Fitting a Helical Minibinder to a Cytochrome c Domain

An exposed protein surface that mixes polar and oily groups poses a problem of exchange: a binder must cover the oily patches while making up for the hydrogen bonds lost when it displaces water. The site considered here, on a cytochrome c domain-containing protein, was such a surface, built from a partly polar helical stretch and loops bearing aromatic rings and prolines.

Target sequence: MIKYGLRLLAGVLVAAPVLAGSAQAASDGLTVYNTNCSVCHQAGGVGMPGQFPVLKNRIDKIAATPEGKKYLADVVLNGLHGPLQAGGVAYAGFMPSLKALSDEDIAAVLSYVASLGDTKPAPTLTAEDVKAARATPKKGPEMQAERNALNAAHSIP

Starting binder, a minibinder of 65 residues: DESYQQQLELYQKQAENLKNMLKQVQALIDEEPGNEDLKKQYRIFKRLFDRLVEKIERFIQQHQQ

Predicted complex (target, then binder):
């Protein structure tokens, strides 16, 4: 009697063309990462300590707050220029601007790298998060000030 | 085939991205010519770019044989 519940599943399959996009968004984040990020930050976001910061287990912690999500979008849009520490390691702090990427691609890649951590559920960014950050461009000193304020309020790993 | 073309396209985009990064670092070096950290960063990106070019050349050769 209960084993015949399979008959209810047949009616659900017909009208969901929109659902295919969800799986593609996850694949798109990895593709954006491999194209734009992995040469420096390496497969799996493991970085090259001393040269390129580790992203794995760091980006999910930063993305845990709205201010952290804004900072991550600002980093990709504006780049970084100046000394910083990440994971207890010092860096010269240069990261290029990737503002030519679409808001959707930046959201996808930042959500992908956040998924490389152990935070459950994994934080995500939306294209709207990136669009908001793009409306207020920042230069190197402003990026440094934003990072310092974020670190004072919420320790950056 | 399709797999070869997709991988070659990926490599070409990565190479273009590294070239753009080198241009950005060079512009910063021009503004701060005494900044040795920027010069070090340029050498790191240049090394990555040269290794990528070598990888692309080998990838093409393997598919010509």
């Amino acid at each position: 009697m209960i084993k015949y519940g399979l008959r209810l599943l047949a009616g659900v399959l017909v009208a969901a063309p929109v659902l295919a996009g969800s799986a593609q968004a996850a694949s798109d984040g990895l593709t954006v990462y491999n194209t734009n990020c992995s040469v420096c930050h390496q497969a799996g976001g493991v970085g090259m300590p001393g040269q390129f910061p580790v992203l794995k287990n760091r980006i999910d912690k930063i993305a845990a707050t709205p201010e952290g999500k804004k900072y991550l979008a600002d980093v990709v849009l504006n780049g970084l220029h100046g000394p910083l520490q990440a994971g207890g390691v010092a860096y010269a702090g240069f990261m290029p601007s990737l503002k030519a990427l679409s808001d959707e691609d930046i959201a996808a890649v930042l959500s992908y790298v956040a998924s490389l951590g152990d935070t459950k559920p994994a934080p995500t960014l939306t294209a709207e998060d990136v669009k908001a950050a793009r409306a207020t461009p920042k230069k190197g000193p402003e990026m440094q000030a934003e990072r310092n304020a974020l670190n004072a309020a919420h320790s950056i790993p | 085939d399709e797999s070869y073309q997709q991988q070659l396209e990926l490599y070409q985009k990565q190479a273009e991205n590294l070239k753009n990064m080198l241009k950005q670092v060079q512009a910063l070096i021009d503004e701060e010519p005494g900044n040795e950290d920027l010069k070090k960063q340029y050498r790191i990106f240049k090394r990555l770019f040269d290794r990528l070019v070598e990888k692309i050349e080998r990838f093409i050769q393997q598919h010509q044989q």

All structures and binding effects described here were model predictions, and experiments might show otherwise.

The binder's first helix ran from target N34, T35, N36 and V39 toward the target's loop residues H81, F94, P96 and S97. Its second helix faced target V39, C40, Q51, F52, A92 and F94. Each variant was made from the best design so far, called the current lead, and compared with it.

The first variant combined L to G at position 10, K to E at position 13 and Q to L at position 41. Binder L10 and K13 had rested on target T35, and binder Q41 on target F94. Predicted affinity fell steeply, and no binding arrangement could be assigned with confidence. Glycine might have loosened the helix, or the charge reversal might have been unfavorable, but the three effects could not be separated.

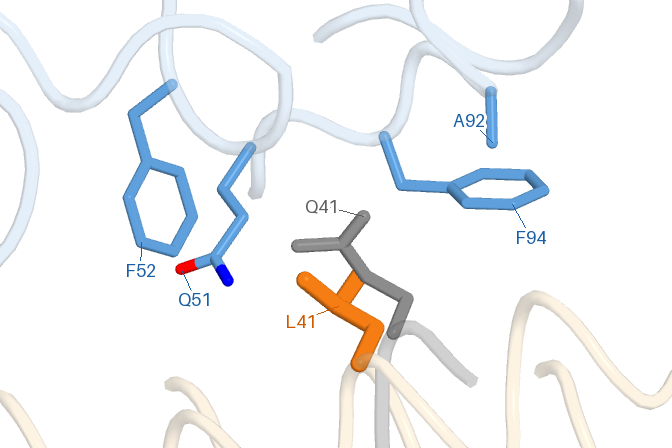
Q to L at position 41 near target Q51, F52, A92 and F94, with the old side chain gray, the new one orange and target residues blue. Only one of the repeated predictions is pictured each time, with dashes for its possible hydrogen bonds; the text counts only contacts that most of the models share.

Next came Q to Y at position 14. The glutamine had hydrogen-bonded to the backbone of target N34 while lying against target T35 and V39. This variant ranked far lower, and its placement on the target was uncertain. A rigid, bulky ring probably could not reproduce the fit and hydrogen bond of the slender amide.

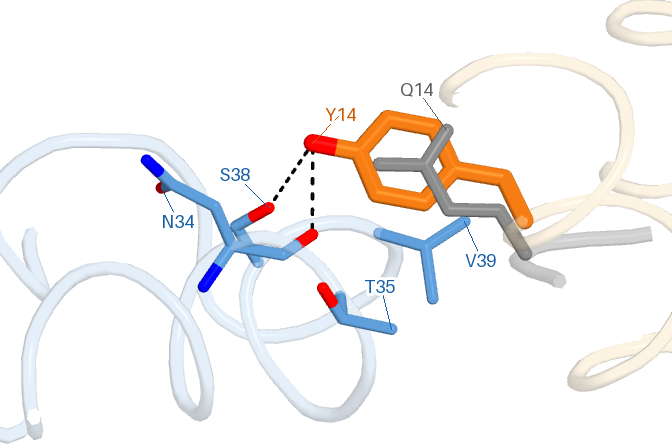
Q to Y at position 14, beside target N34, T35, S38 and V39.

Another variant joined S to E at position 3, L to F at position 28 and Q to M at position 41. Binder S3 had no lasting target contact, L28 lay against target H81 and F94, and Q41 against target F94. The variant outperformed the starting design in silico and became the current lead, carrying all three replacements forward. Binder E3 stayed clear of the target, F28 kept both partners, and M41 touched target A92 as well as F94. More nonpolar cover around F94 was a plausible explanation, although no single replacement could be credited.

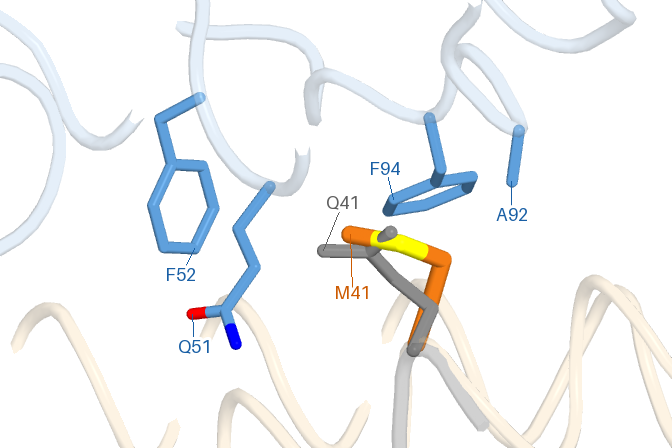
Q to M at position 41, with target Q51, F52, A92 and F94.

The replacement F to Y at position 49 altered a residue with no steady hold on the target. The ranking was essentially unchanged. Tyrosine made no steady contact either, so its hydroxyl presumably had little to contribute.

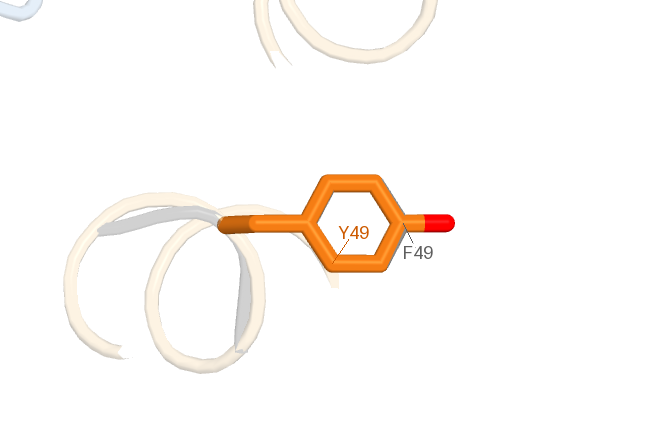
F to Y at position 49, with no target residue near enough to be drawn.

F to Y at position 45 made the same chemical change within the interface, where the ring met target C40, F52 and F94. Predicted affinity held level. Tyrosine preserved those contacts and added a hydrogen bond to the backbone of target F94. That bond may only have repaid the cost of stripping water from the hydroxyl.

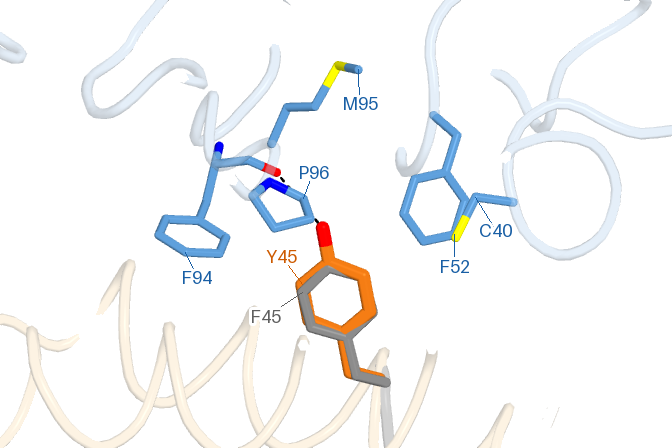
F to Y at position 45, among target C40, F52, F94, M95 and P96.

K to S at position 13 shortened a side chain that had leaned on target T35. The variant was comparable to the current lead by the score. Serine only grazed T35, which suggested that neither the lysine's reach nor its charge mattered much.

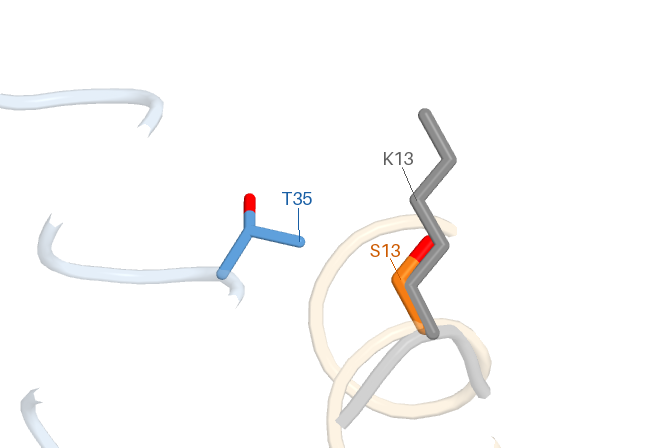
K to S at position 13, next to target T35.

The following variant contained M to L at position 21, F to W at position 28 and D to G at position 37. The original residues had contacted target P96, target H81 and F94, and target A92, respectively. It was expected to be a much weaker binder. Binder L21 left P96 and merely brushed target F94, W28 kept F94 but lost H81, and G37 made no steady contact. Losing these separate footholds on the target's loops probably added up, though the share of each was unknown.

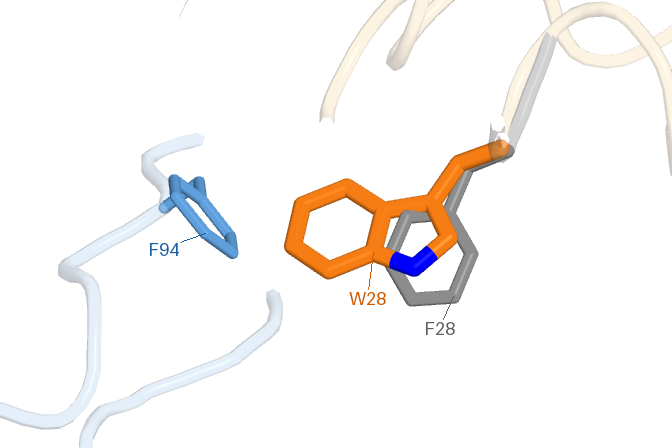
F to W at position 28 beside target F94, with the old binder laid onto the new pose.

L to Y at position 10 replaced a leucine that, in the current lead, touched target N34 and T35. The variant underperformed in silico. Tyrosine retained both contacts and gained a hydrogen bond to the backbone of N34, so the contacts did not explain the decline.

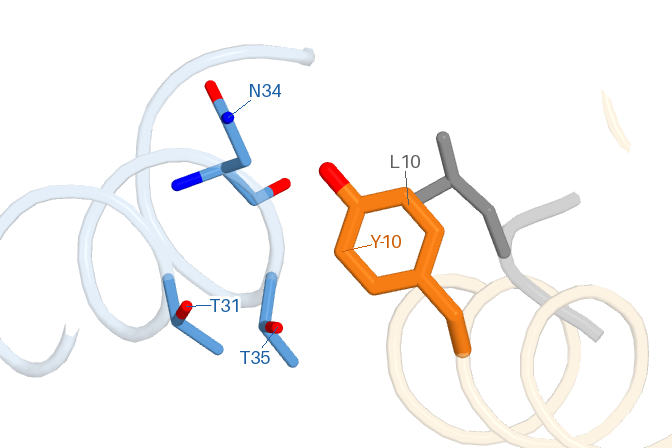
L to Y at position 10, near target T31, N34 and T35.

With F to V at position 28, a small branched side chain took the place of the ring lying against target H81 and F94. The two designs ranked about equally. Valine held on to H81 alone, implying that an aromatic ring was not required here and that other binder residues covered F94 adequately.

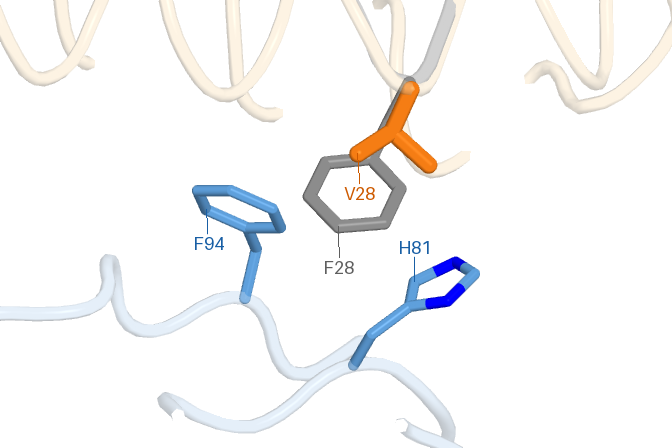
F to V at position 28, with target H81 and F94.

M to A at position 21 trimmed the side chain that rested on target P96. Predicted affinity rose, and this variant became the current lead. Alanine still contacted P96. Its methyl group apparently sufficed to meet the proline ring, while sparing the cost of immobilizing a long, flexible methionine. Alanine's strong preference for helices may also have helped.

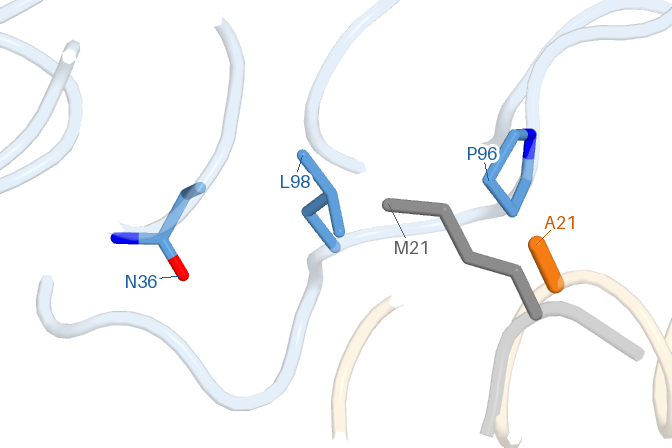
M to A at position 21, near target N36, P96 and L98.

L to E at position 38 put a charge where leucine had been in contact with target H81. The variant was far inferior by the score. Glutamate made no steady target contact, and the binder shifted. Binder Y42 now hydrogen-bonded to target H81 and lay against both H81 and F94, while binder D37, M41 and I44 lost contact with target A92, F94 and Q51, respectively. The leucine had probably helped seat the second helix in a way that a water-seeking carboxylate could not.

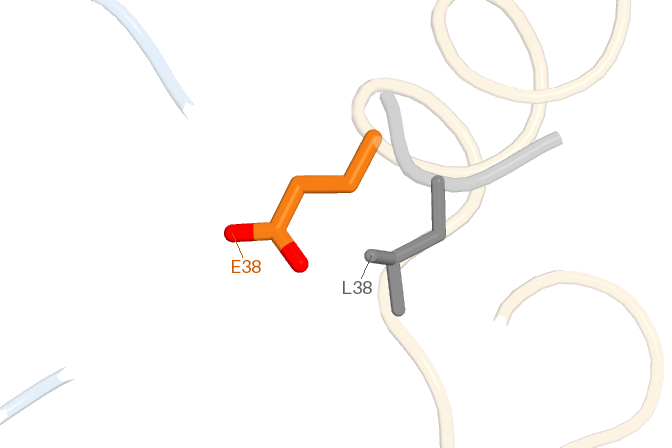
L to E at position 38, with the old binder laid onto the new pose and no target residue close enough to be drawn.

E to Q at position 32 removed the charge from a binder loop residue. The glutamate had hydrogen-bonded to target H81 in the starting design but only skimmed it in the current lead. Predicted affinity scarcely moved. Glutamine had no steady contact, suggesting that this peripheral interaction was dispensable.

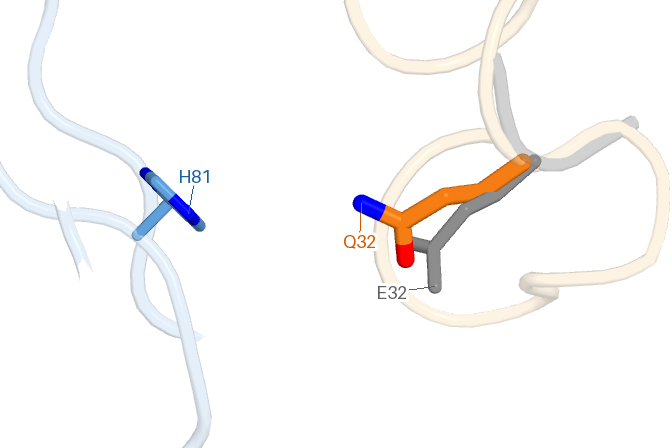
E to Q at position 32, near target H81.

A further variant combined K to R at position 40, M to S at position 41 and F to Y at position 49. Of the old residues, only M41 had steadily engaged the target, at A92 and F94. The result was on a par with the current lead in silico. Binder R40 grazed target A92, S41 lightly touched target A92, G93 and F94, and Y49 remained out of contact. Methionine at position 41 thus seemed inessential, at least in this combination.

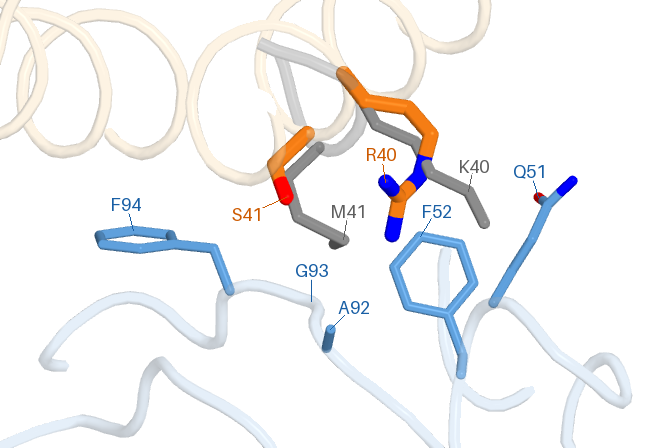
M to S at position 41 and K to R at position 40, with target Q51, F52, A92, G93 and F94.

F to H at position 28 was then paired with K to L at position 46 and F to Y at position 49. Binder F28 had touched target H81 and F94, whereas the other two had no regular partner. No real change in binding strength was predicted. Histidine kept both contacts, and binder L46 and Y49 gained none. Position 28 evidently could accommodate a smaller, more polar ring.

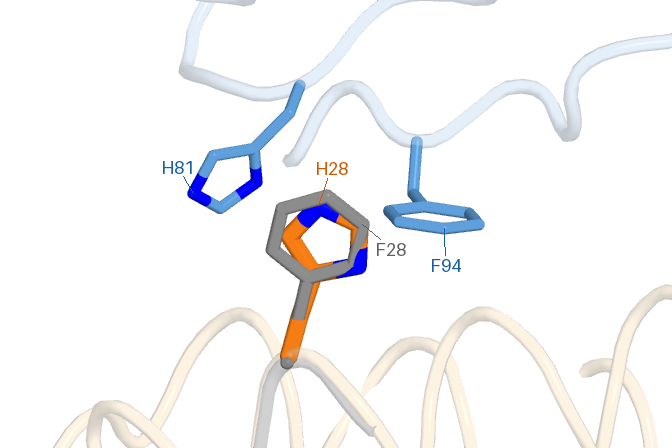
F to H at position 28 beside target H81 and F94, with the old binder laid onto the new pose.

F to Y at position 49 was tried alone again, now with alanine at binder position 21. The phenylalanine still lacked a steady target contact. The variant ranked alongside the current lead, and tyrosine again found no partner, as would suit a position outside the interface.

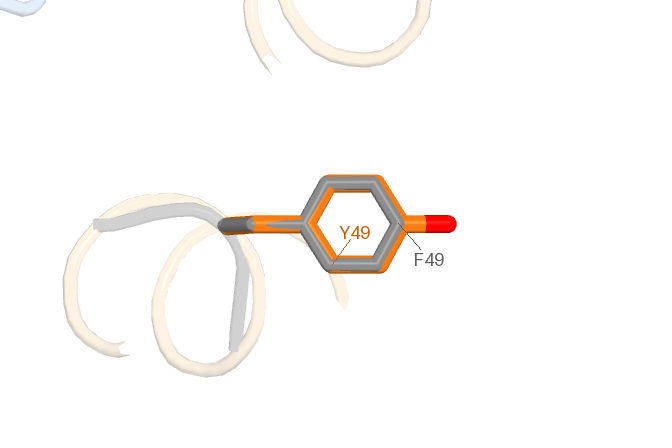
F to Y at position 49, with no target residue within drawing range.

V to L at position 25 enlarged a side chain that sat against target F94. The variant was expected to bind about as well as the current lead. Leucine maintained that contact, and binder F45 additionally reached target P96. There appeared to be room for one more carbon, but little reward for it.

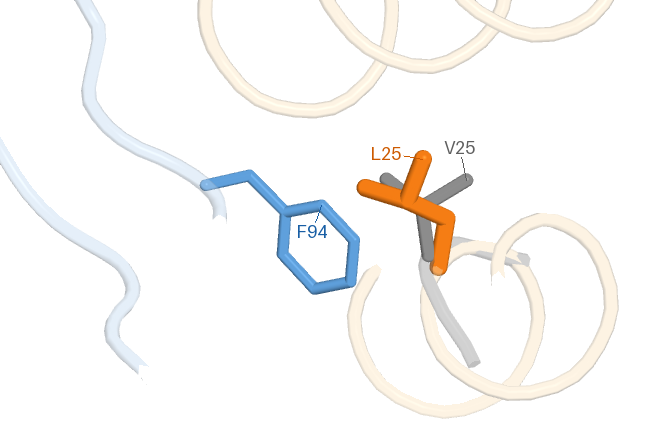
V to L at position 25, against target F94.

The next variant brought together L to M at position 18, F to Y at position 45 and L to F at position 48. Binder L18 had touched target V39, F45 had touched target C40, F52 and F94, and L48 had touched target V39 and F52. Predicted affinity stayed about the same. All those contacts survived. Binder M18 added target C40, binder F48 added target M48, and binder Y45 added target P96 and a hydrogen bond to the F94 backbone. Binder R47 also hydrogen-bonded to target Q51. The oily patch may already have been covered well enough that extra contacts brought little.

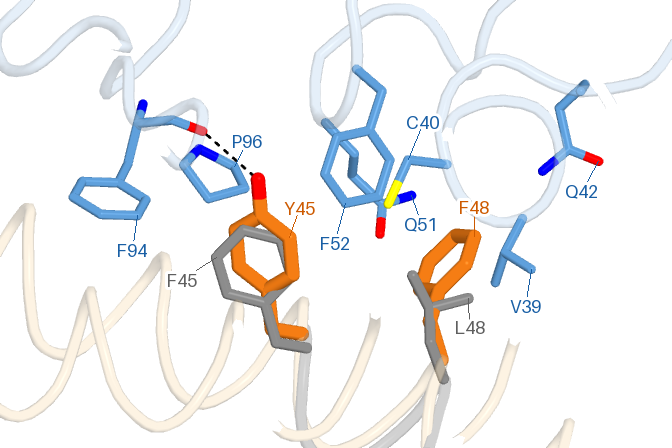
F to Y at position 45 and L to F at position 48, with target V39, C40, Q42, Q51, F52, F94 and P96.

N to T at position 20 and V to W at position 25 were also combined with F to Y at position 45. Binder N20 had just brushed target S97, V25 had met target F94, and F45 had met target C40, F52 and F94. The variant underperformed badly in silico. Binder T20 had no steady contact, while W25 spread across target F94, M95 and P96. Binder Y45 gained P96 but lost F94, binder F28 also lost F94, and binder D37 moved from target A92 to F94. Because Y45 had been tolerated alone, the likeliest cause was tryptophan crowding its neighbors off F94, although T20 could not be excluded.

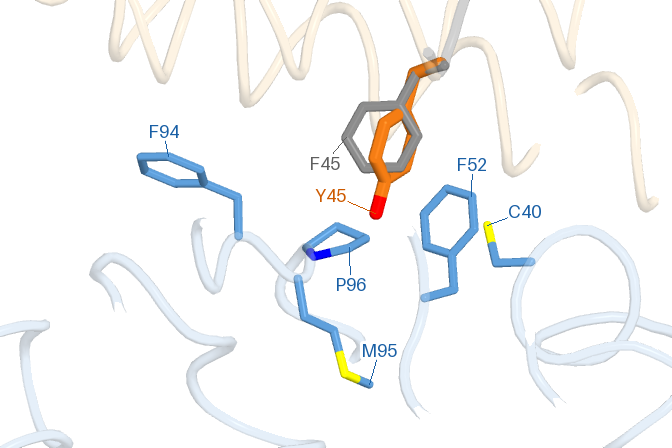
F to Y at position 45, shown with target C40, F52, F94, M95 and P96.

L to T at position 10 and I to G at position 44 accompanied F to Y at position 45 in another variant. Binder L10 had rested on target T35, I44 on target Q51 and F52, and F45 on target C40, F52 and F94. It ranked lower than the current lead. Binder T10 only grazed T35 and G44 lost both partners, while Y45 kept its contacts and hydrogen-bonded to the F94 backbone. Lost nonpolar packing at position 10, position 44 or both was the probable cause, perhaps compounded by placing glycine in a helix.

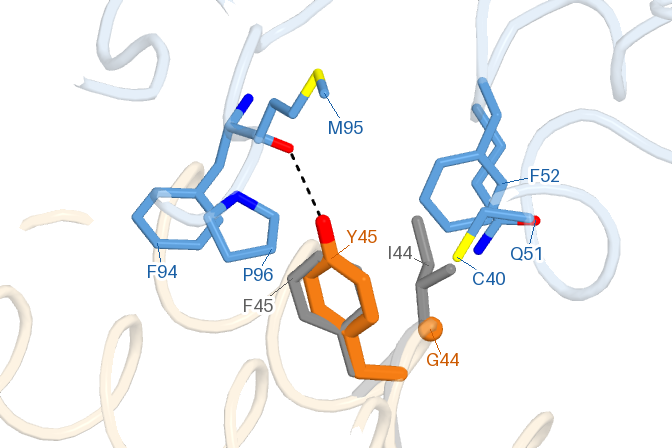
F to Y at position 45 and I to G at position 44, with target C40, Q51, F52, F94, M95 and P96.

The best design overall therefore carried S to E at position 3, M to A at position 21, L to F at position 28 and Q to M at position 41. It ranked far higher than the starting design, and its interface was predicted with confidence.

Final binder sequence: DEEYQQQLELYQKQAENLKNALKQVQAFIDEEPGNEDLKKMYRIFKRLFDRLVEKIERFIQQHQQ

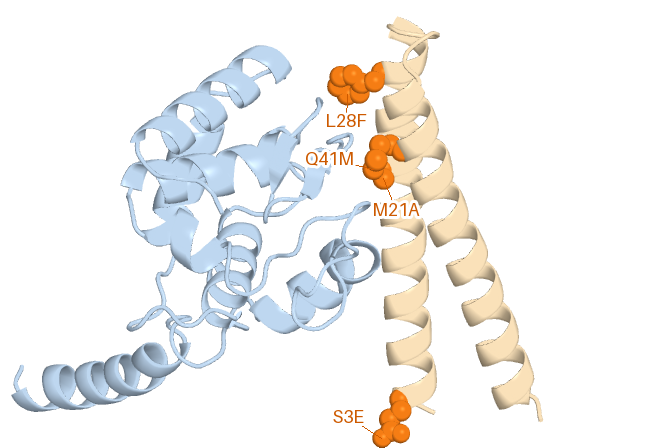
The final complex, with the target pale blue, the binder pale orange and the side chains that differ from the start as orange spheres.

Along the target's helical stretch, the predictions favored glutamine at binder position 14, hydrogen-bonding to the N34 backbone, and leucine at position 10 against T35. Binder N17 hydrogen-bonded to target T35 and N36, and binder Q24 to target S97, although neither was varied. Target V39, C40 and F52 were covered by nonpolar side chains at binder positions 18, 44 and 48 and by phenylalanine or tyrosine at position 45. At the target's loops, the preferences were alanine at binder position 21 against P96, valine or leucine at position 25 against F94, and leucine at position 38 against H81. Binder positions 13, 28, 32, 41 and 49 allowed more latitude.

The predictions argued against tyrosine at binder positions 10 and 14 and glutamate at position 38. Less certainly, since these appeared only in combinations, they disfavored tryptophan at positions 25 and 28 and glycine in the contacting helices. Added bulk and extra hydrogen bonds brought no dependable gain, and the predictions favored side chains just large enough to meet the target without displacing their neighbors.